Target, a thioredoxin-dependent peroxiredoxin from the Terrabacteria group (possibly one domain): MASTPDLGVPAPDFTLPGIVLSGTEVERRDFTLSAHRGKPIVLAFYPGDDTPVCTKQMCAYNNELEKFADIGAEVWGISPQDLDSHEKFAQRHGLQQPLLADPAKTVIQQYGVGLKALGLKRSVFLVDAEGVLRWKHVATLGLKFQSVDTLTAQIAALA

Starting minibinder, 73 residues: DEDEDEDEEEDEYEDEEDREDKRMFFRRVRYYKKKYANDEKKLKKQLFYELNYYMGLPSEKELNDGYDYLVKQ

Modelled complex:
Amino acid sequence: MASTPDLGVPAPDFTLPGIVLSGTEVERRDFTLSAHRGKPIVLAFYPGDDTPVCTKQMCAYNNELEKFADIGAEVWGISPQDLDSHEKFAQRHGLQQPLLADPAKTVIQQYGVGLKALGLKRSVFLVDAEGVLRWKHVATLGLKFQSVDTLTAQIAALA
Amino acid sequence: DEDEDEDEEEDEYEDEEDREDKRMFFRRVRYYKKKYANDEKKLKKQLFYELNYYMGLPSEKELNDGYDYLVKQ
């Protein structure tokens, strides 16, 4: 099993399909990490749509998206479920952050957070404006997720 | 000696609280495997709940894969 990427080096690049909910409309498009230089990006790997802890996590980030925007950052959720699942998850909870689909678990494995039979390790990777990995947290079984305050403090520390 | 596949978990970025959560998860799994040793239907239902809640497995396919893994322990 691959280890997670090292801090201080370029975060592994990828292209994944994803959805963005805008009001009541869902846009489906590709997300390429290297195409989003110029701003920090929080990559939030979560095991499953509509599960209790993942829903709490994604809702918490969604409720504070203005806070991320104020400091020029984006939050992308990534999980193995497909776009149909992500769309329902976003619509049910009003989630406006991008939700990216990795059904083959290729990017999940590239980031070293996959679990063979037990899904994936809940994790957060902070990628800076130049594409460099600056902070991470990886948990196997967490009833806790990284709070918005923790994430925004880490983003502020980049300056 | 209650070791599972957790020996494959690296110490990389796992803190002690995460490791304790992992130990407690497998401790509950062992408890339920003993409690429902003669009732596979109840065991499966309970372990699906544990997998959905603690591991975030959202669908029956993923829950079945996780269940099969846990009962082989």

The site includes the target's Pro47–Val53 segment, a loop around Leu118, and a strand and loop spanning Lys136–Lys144. All structures and binding effects here come from computation, not experiment. Each mutant is built on and compared with the reference, the best design so far.

## Mutant 1

What do p.Tyr13Trp, p.Asp21Tyr, p.Tyr54His and p.Leu57Met do together?

Prediction: Computed binding goes down sharply. The original residues contact target Lys136, Leu141, Leu143 and Leu118, respectively. No reliable complex emerges, so the responsible substitution is unknown.

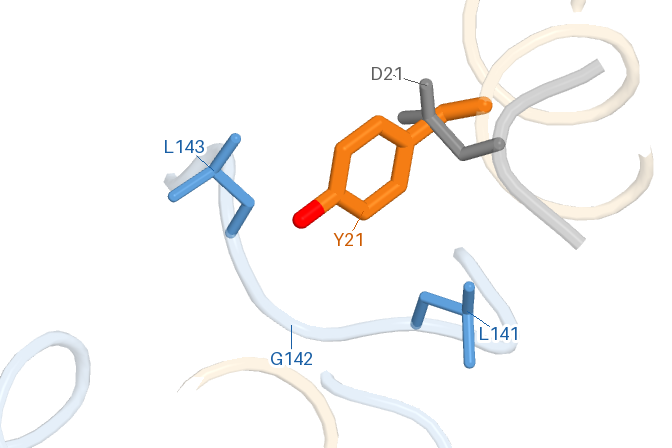
p.Asp21Tyr beside target Leu141–Leu143, with the old side chain gray, the new one orange and target residues blue. These views use one predicted model apiece and draw its polar contacts as dashes; the description keeps to bonds found in a majority of the models.

## Mutant 2

How does p.Leu70Trp in helix 3 fare?

Prediction: It brings a large predicted loss. Binder Leu70 rests against target Leu118, whereas the mutant has no dependable placement. Tryptophan may be too bulky here.

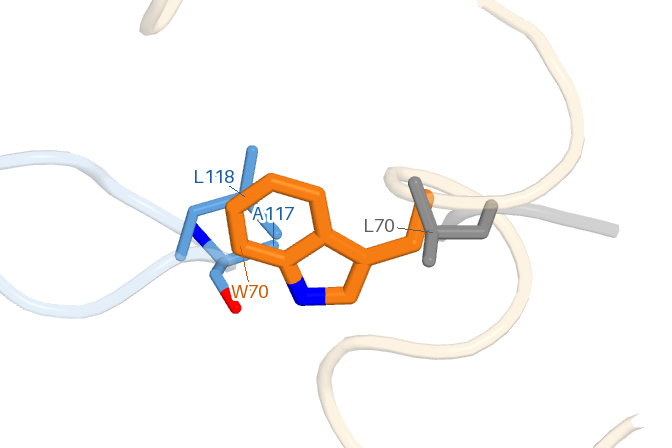
p.Leu70Trp, overlaid on the reference pose, near target Ala117 and Leu118.

## Mutant 3

What follows from the loop substitutions p.Glu9Gln and p.Pro58Ile?

Prediction: The mutant badly underperforms in silico. Binder Glu9 pairs with target Lys121, and binder Pro58 meets target Gly48 and Gln81. Losing the charge or proline's rigidity could matter, but the new pose is too uncertain to tell.

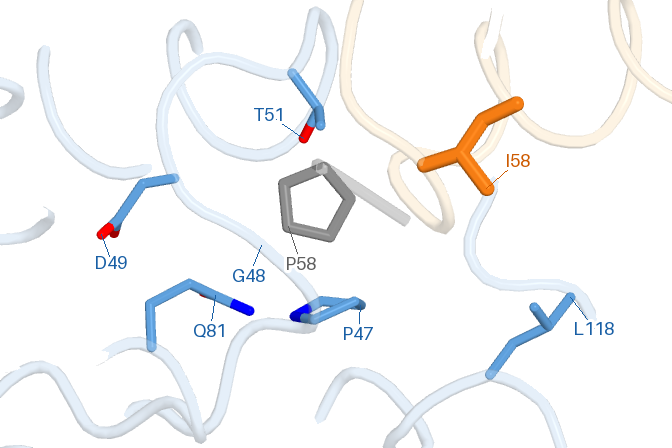
p.Pro58Ile near target Gly48 and Gln81.

## Mutant 4

How do p.Glu12His, p.Asp21Leu, p.Gly56Leu and p.Leu57Asn combine?

Prediction: The predicted loss is large, with no trustworthy pose. In the reference, Glu12 hydrogen-bonds to target Thr4, Asp21 meets target Leu141, and Leu57 meets target Leu118. Binder Gly56 bonds backbone to backbone with target Gly48, an approach that leucine might obstruct.

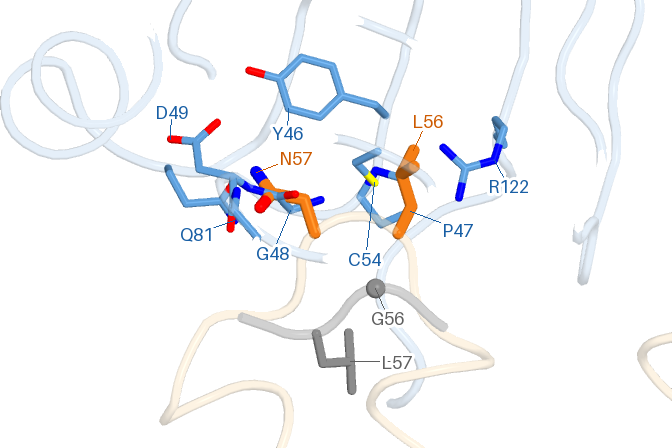
p.Gly56Leu and p.Leu57Asn, overlaid on the reference pose, near target Pro47–Asp50.

## Mutant 5

What happens with p.Tyr53Leu in helix 2 and p.Leu70Ala in helix 3?

Prediction: Computed binding goes down. Binder Leu53 keeps tyrosine's contacts with target Pro52 and Leu143, but Ala70 no longer reaches target Leu118, suggesting that alanine is too short. The salt bridge from binder Glu17 to target Lys144 also disappears.

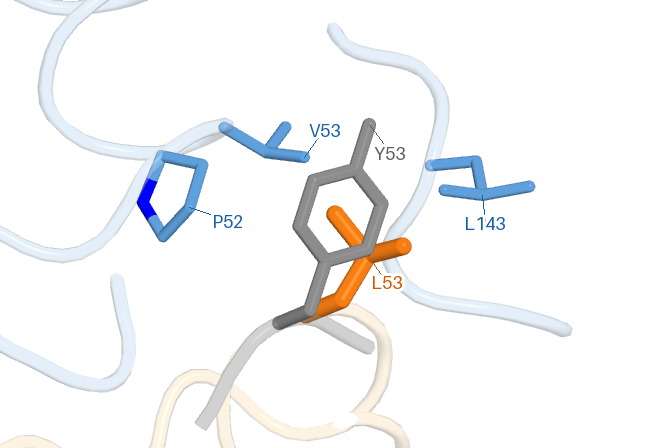
p.Tyr53Leu beside target Pro52, Val53 and Leu143.

## Mutant 6

What is the effect of p.Tyr13Asp, p.Leu51Phe, p.Tyr53Phe and p.Leu57Ile?

Prediction: This set falls far behind in silico. Originally, Tyr13 meets target Lys136, Tyr53 meets target Pro52 and Leu143, Leu57 meets target Leu118, and Leu51 grazes that same leucine. Without a credible new pose, the cause stays open.

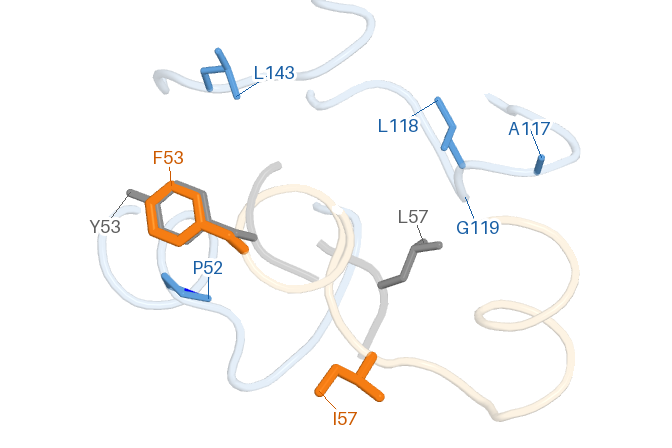
p.Tyr53Phe and p.Leu57Ile near target Pro52, Leu118 and Leu143.

## Mutant 7

How does p.Met55Ala in helix 2 compare?

Prediction: Computed binding goes up, making this the reference. Methionine presses against target Leu118 and Leu141; alanine only brushes them and target Pro47. Binder Glu14 and Asp21 gain hydrogen bonds to the backbone of target Thr140 and Leu143, respectively, although binder Glu9 and Glu17 lose their salt bridges. The smaller side chain may let the binder settle closer.

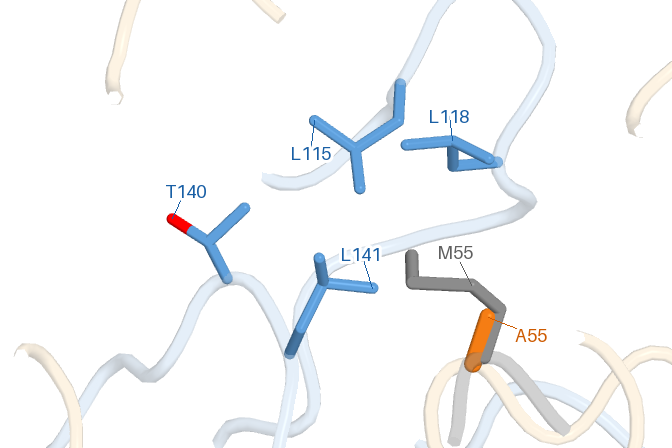
p.Met55Ala near target Leu118 and Leu141.

## Mutant 8

What comes of p.Tyr13Phe, p.Glu17Lys, p.Tyr54Ile and p.Leu57Ala?

Prediction: A large predicted loss results, and placement is unreliable. The replaced residues contact target Leu7 and Lys136, Lys144, Gly142 and Leu143, and Leu118, respectively. Binder Lys17 might repel target Lys144, though that effect is not isolated.

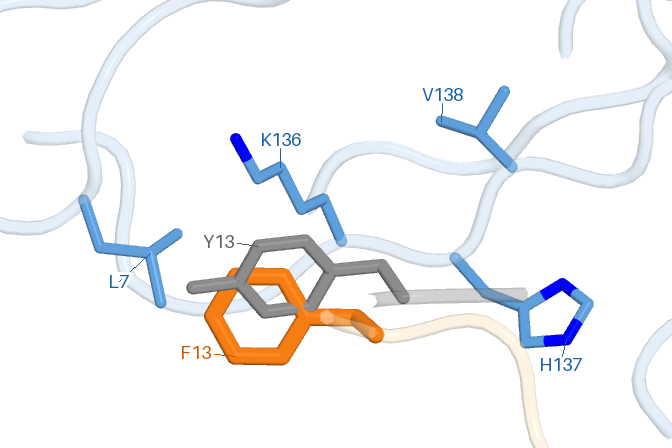
p.Tyr13Phe near target Leu7 and Lys136–Val138.

## Mutant 9

Where do p.Glu6Leu, p.Lys22Arg, p.Asn52Trp and p.Tyr69Trp lead?

Prediction: The mutant outperforms the reference in silico and replaces it. Unlike glutamate, Leu6 in the binder's opening loop nestles against target Leu115, Leu118 and Thr140. In helix 2, Trp52 lies against target Thr51 and Pro52, which asparagine only skims. Binder Arg22 stays on target Thr140, and binder Trp69 on target Ala117 and Leu118.

Binder Asp3 also gains backbone partners in target Lys116 and Ala117, while binder Asp21 loses its hydrogen bond. Added nonpolar contact plausibly helps, but no single substitution can be credited.

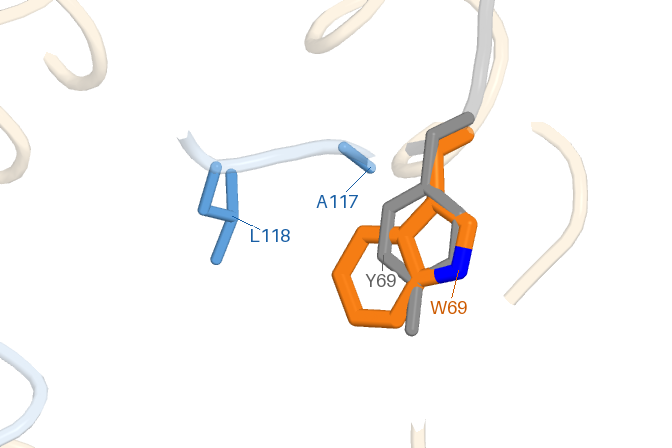
p.Tyr69Trp beside target Ala117 and Leu118.

## Mutant 10

What do p.Glu14Gln, p.Tyr54Thr, p.Ala55Ile and p.Leu57Tyr yield?

Prediction: Computed binding drops steeply. Binder Tyr57 adds hydrogen bonds to the target's Ala117–Gly119 backbone, but binder residue 14 loses its bond to target Thr140's backbone, and residue 54 trades target Gly142 for Leu141. Binder Ile55 restores bulk against target Leu118 and Leu141, perhaps undoing alanine's advantage.

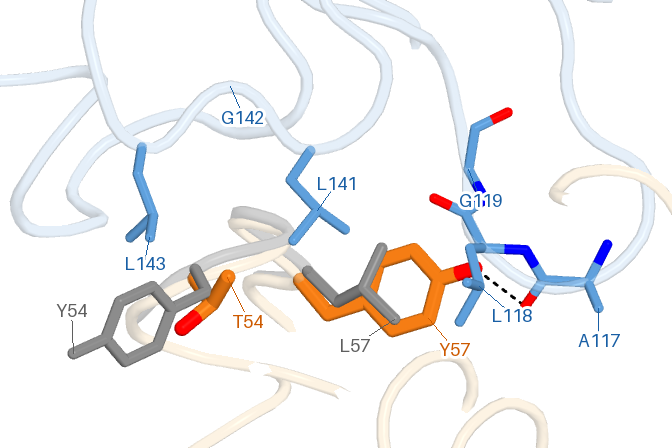
p.Leu57Tyr and p.Tyr54Thr near target Ala117–Gly119 and Leu141–Leu143.

## Mutant 11

What does p.Tyr53Phe do alone?

Prediction: Computed binding holds steady, and the reference stays. Phenylalanine loses target Val53 but keeps Pro52 and Leu143, so the hydroxyl appears dispensable on this nonpolar patch.

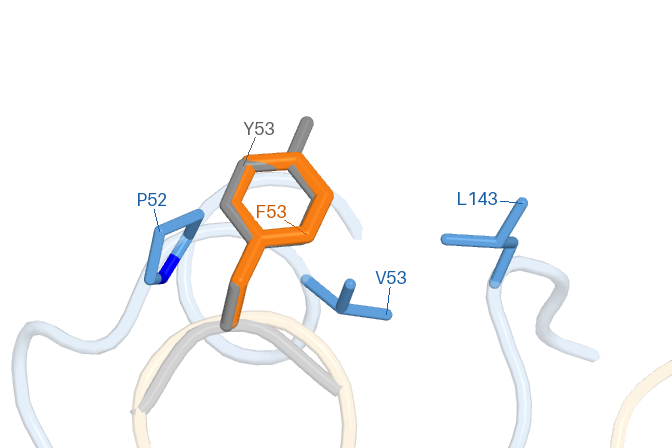
p.Tyr53Phe beside target Pro52, Val53 and Leu143.

## Mutant 12

How do the helix substitutions p.Phe25Leu and p.Ala55Ser fare?

Prediction: They give a large predicted loss. Binder Leu25 still meets target Leu141, but binder Ser55 and Leu6 both lose target Leu118. A hydroxyl among leucines may be costly, as may removing the ring; new backbone hydrogen bonds from binder Tyr53 and Tyr54 evidently do not compensate.

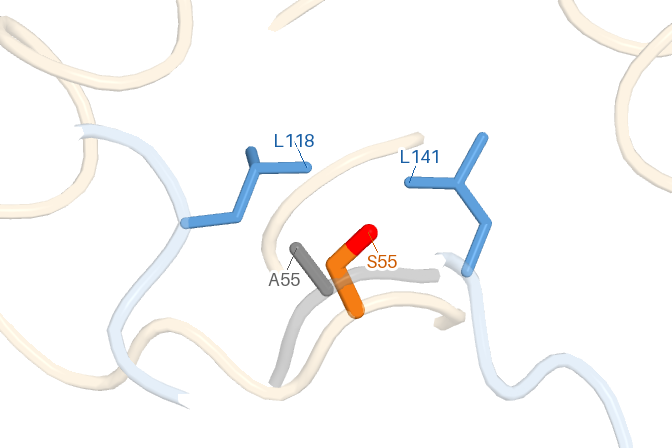
p.Ala55Ser near target Leu118 and Leu141.

## Mutant 13

What follows p.Asp3Gly in the opening loop?

Prediction: There is no clear change in silico, so the reference stands. Aspartate hydrogen-bonds to the backbone of target Lys116 and Ala117, while glycine merely grazes target Gly114 and Lys116. Those bonds seem to contribute little overall.

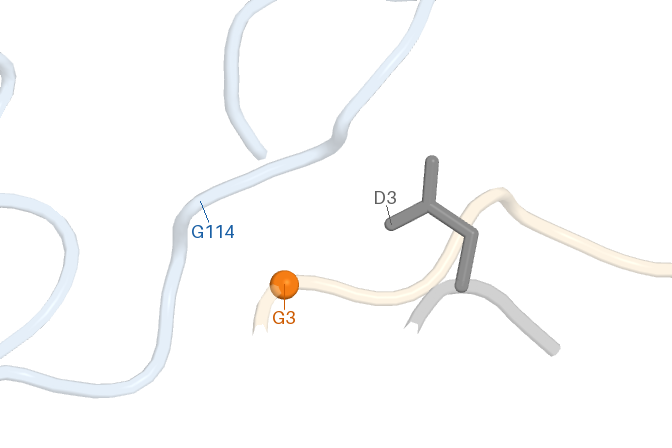
p.Asp3Gly near target Gly114, with the old binder overlaid on the new pose.

## Mutant 14

How does p.Arg28Lys in helix 1 combine with p.Tyr53Leu?

Prediction: A predicted gain makes this the reference. Neither residue at binder position 28 contacts the target consistently, and Leu53 keeps target Pro52 and Leu143 while losing Val53. Binder Tyr13 gains target Val138, Tyr54 gains target Leu141 as Phe26 loses it, and Asp21 regains its bond to target Leu143. The benefit may be indirect, and the result points to p.Leu70Ala as mutant 5's likelier problem.

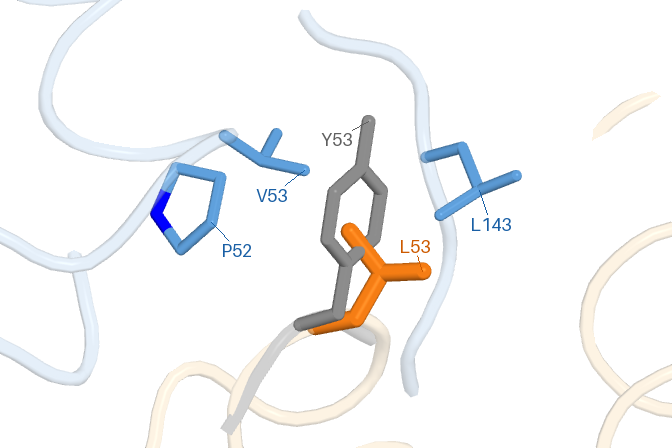
p.Tyr53Leu beside target Pro52, Val53 and Leu143.

## Mutant 15

What results from p.Leu6Lys, p.Glu9Gln, p.Leu53Tyr and p.Tyr54Val?

Prediction: The mutant underperforms in silico. Binder Lys6 leaves target Leu115, Leu118 and Thr140, Gln9 leaves target Met1, and Val54 loses the backbone bond to target Gly142. Binder Tyr53 keeps leucine's partners. Placing a charge where leucine meets nonpolar surface probably contributes.

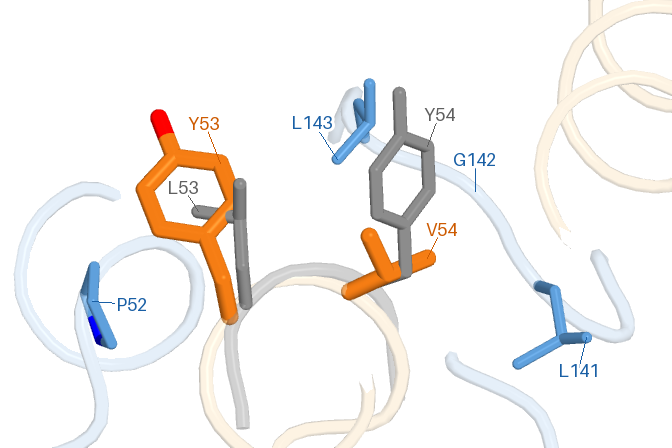
p.Tyr54Val and p.Leu53Tyr near target Pro52 and Leu141–Leu143.

## Mutant 16

What about p.Glu8Asn in the opening loop with p.Asp65Lys in helix 3?

Prediction: Computed binding is essentially unchanged, and neither is kept. Binder position 8 has no lasting contact either way. Position 65 only skims target Ala117, plus Lys116 after substitution, which may explain why reversing its charge matters little.

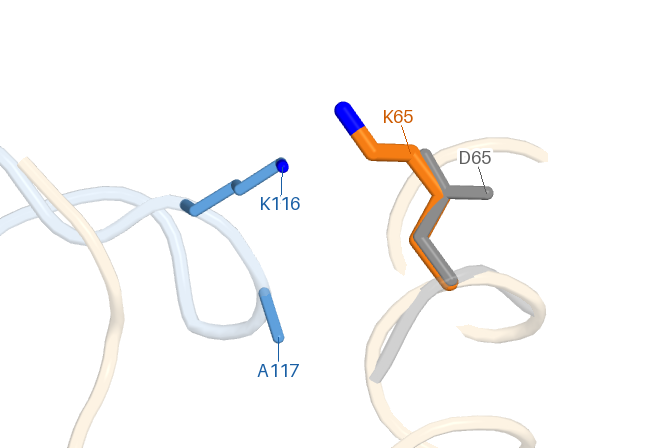
p.Asp65Lys near target Lys116 and Ala117.

## Mutant 17

How do p.Asp1Glu, p.Glu9Asp, p.Asp18Glu and p.Leu53Asn perform?

Prediction: Computed binding goes down. Binder Glu1 loses target Lys116, and Asp9 gains a salt bridge to target Lys121 as binder Asp11 loses its own. Binder Glu18 keeps the bond to target His137 but loses Ala139. Polar Asn53 only brushes target Pro52, Val53 and Leu143, plausibly a poor match for that nonpolar patch.

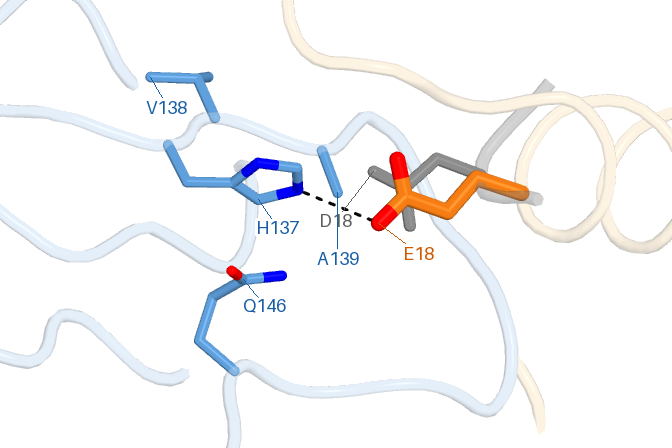
p.Asp18Glu near target His137–Ala139.

## Mutant 18

What happens when the loop substitution p.Ser59Thr accompanies p.Asp65Lys?

Prediction: The two designs tie in silico, and the reference remains. Binder position 59 stays off the interface. Binder Lys65 now hydrogen-bonds to target Lys116's backbone, perhaps offset by contacts lost at binder Leu6, Asp11 and Tyr13.

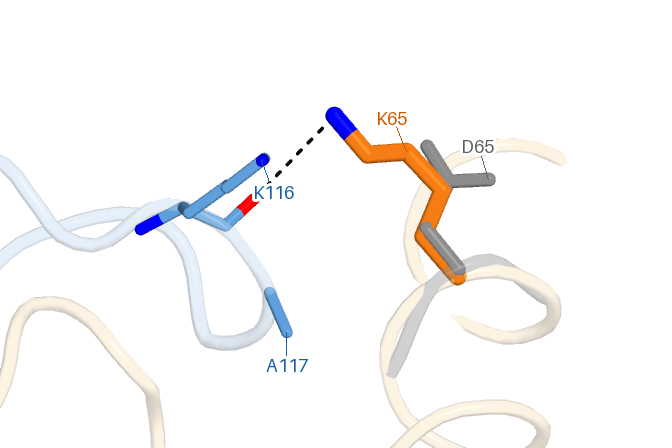
p.Asp65Lys beside target Lys116 and Ala117.

## Mutant 19

What do p.Asp15His, p.Glu17Val, p.Asp18Met and p.Tyr54Phe produce?

Prediction: The predicted loss is large, with no convincing pose. In the reference, Asp15 and Asp18 engage target His137, Glu17 meets target Lys144, and Tyr54 covers target Leu141–Leu143. Removing three acids from this polar stretch is a plausible cause.

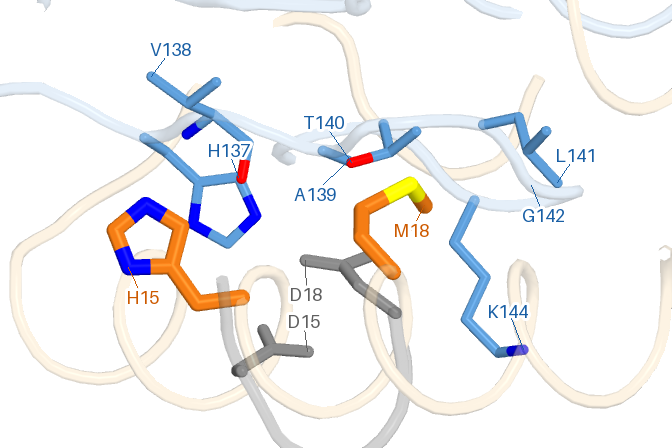
p.Asp18Met and p.Asp15His, overlaid on the reference pose, near target His137–Thr140.

## What the target favors

Mutant 14 is the best overall, far outperforming the start in silico with a confidently modelled interface. It carries p.Glu6Leu, p.Lys22Arg, p.Arg28Lys, p.Asn52Trp, p.Tyr53Leu, p.Met55Ala and p.Tyr69Trp.

Final sequence: DEDEDLDEEEDEYEDEEDREDRRMFFRKVRYYKKKYANDEKKLKKQLFYELWLYAGLPSEKELNDGYDWLVKQ

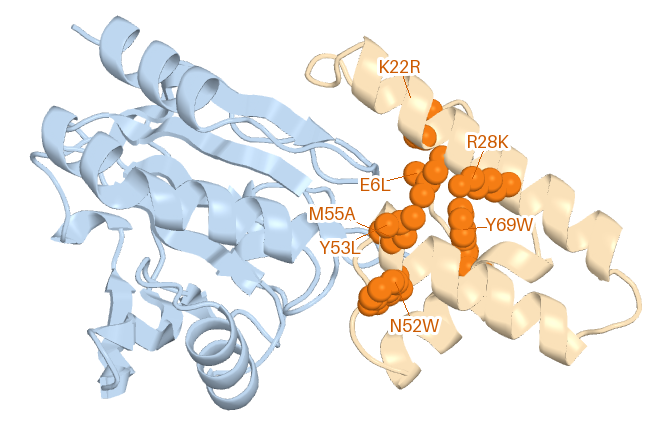
The final complex, with the target pale blue, the binder pale orange and side chains differing from the start as orange spheres.

The predictions favor nonpolar cover on the target's exposed hydrophobic residues: binder Leu6, Leu57 and Trp69 around target Leu118; binder Phe25 and Tyr54 on target Leu141–Leu143; and binder Trp52 and Leu53 at target Pro52. Position 55 does best with small, nonpolar alanine, the only gain traced to one substitution.

They also favor keeping binder Gly56 and Pro58 beside target Gly48, and acidic side chains facing target Lys121, His137 and Lys144, though that evidence comes from combined substitutions. Binder positions 3, 8, 59 and 65 appear tolerant. Tryptophan at 70 is best avoided, as, less certainly, are alanine there, bulk at 55 or 56, and polar replacements at 6, 53 or 55.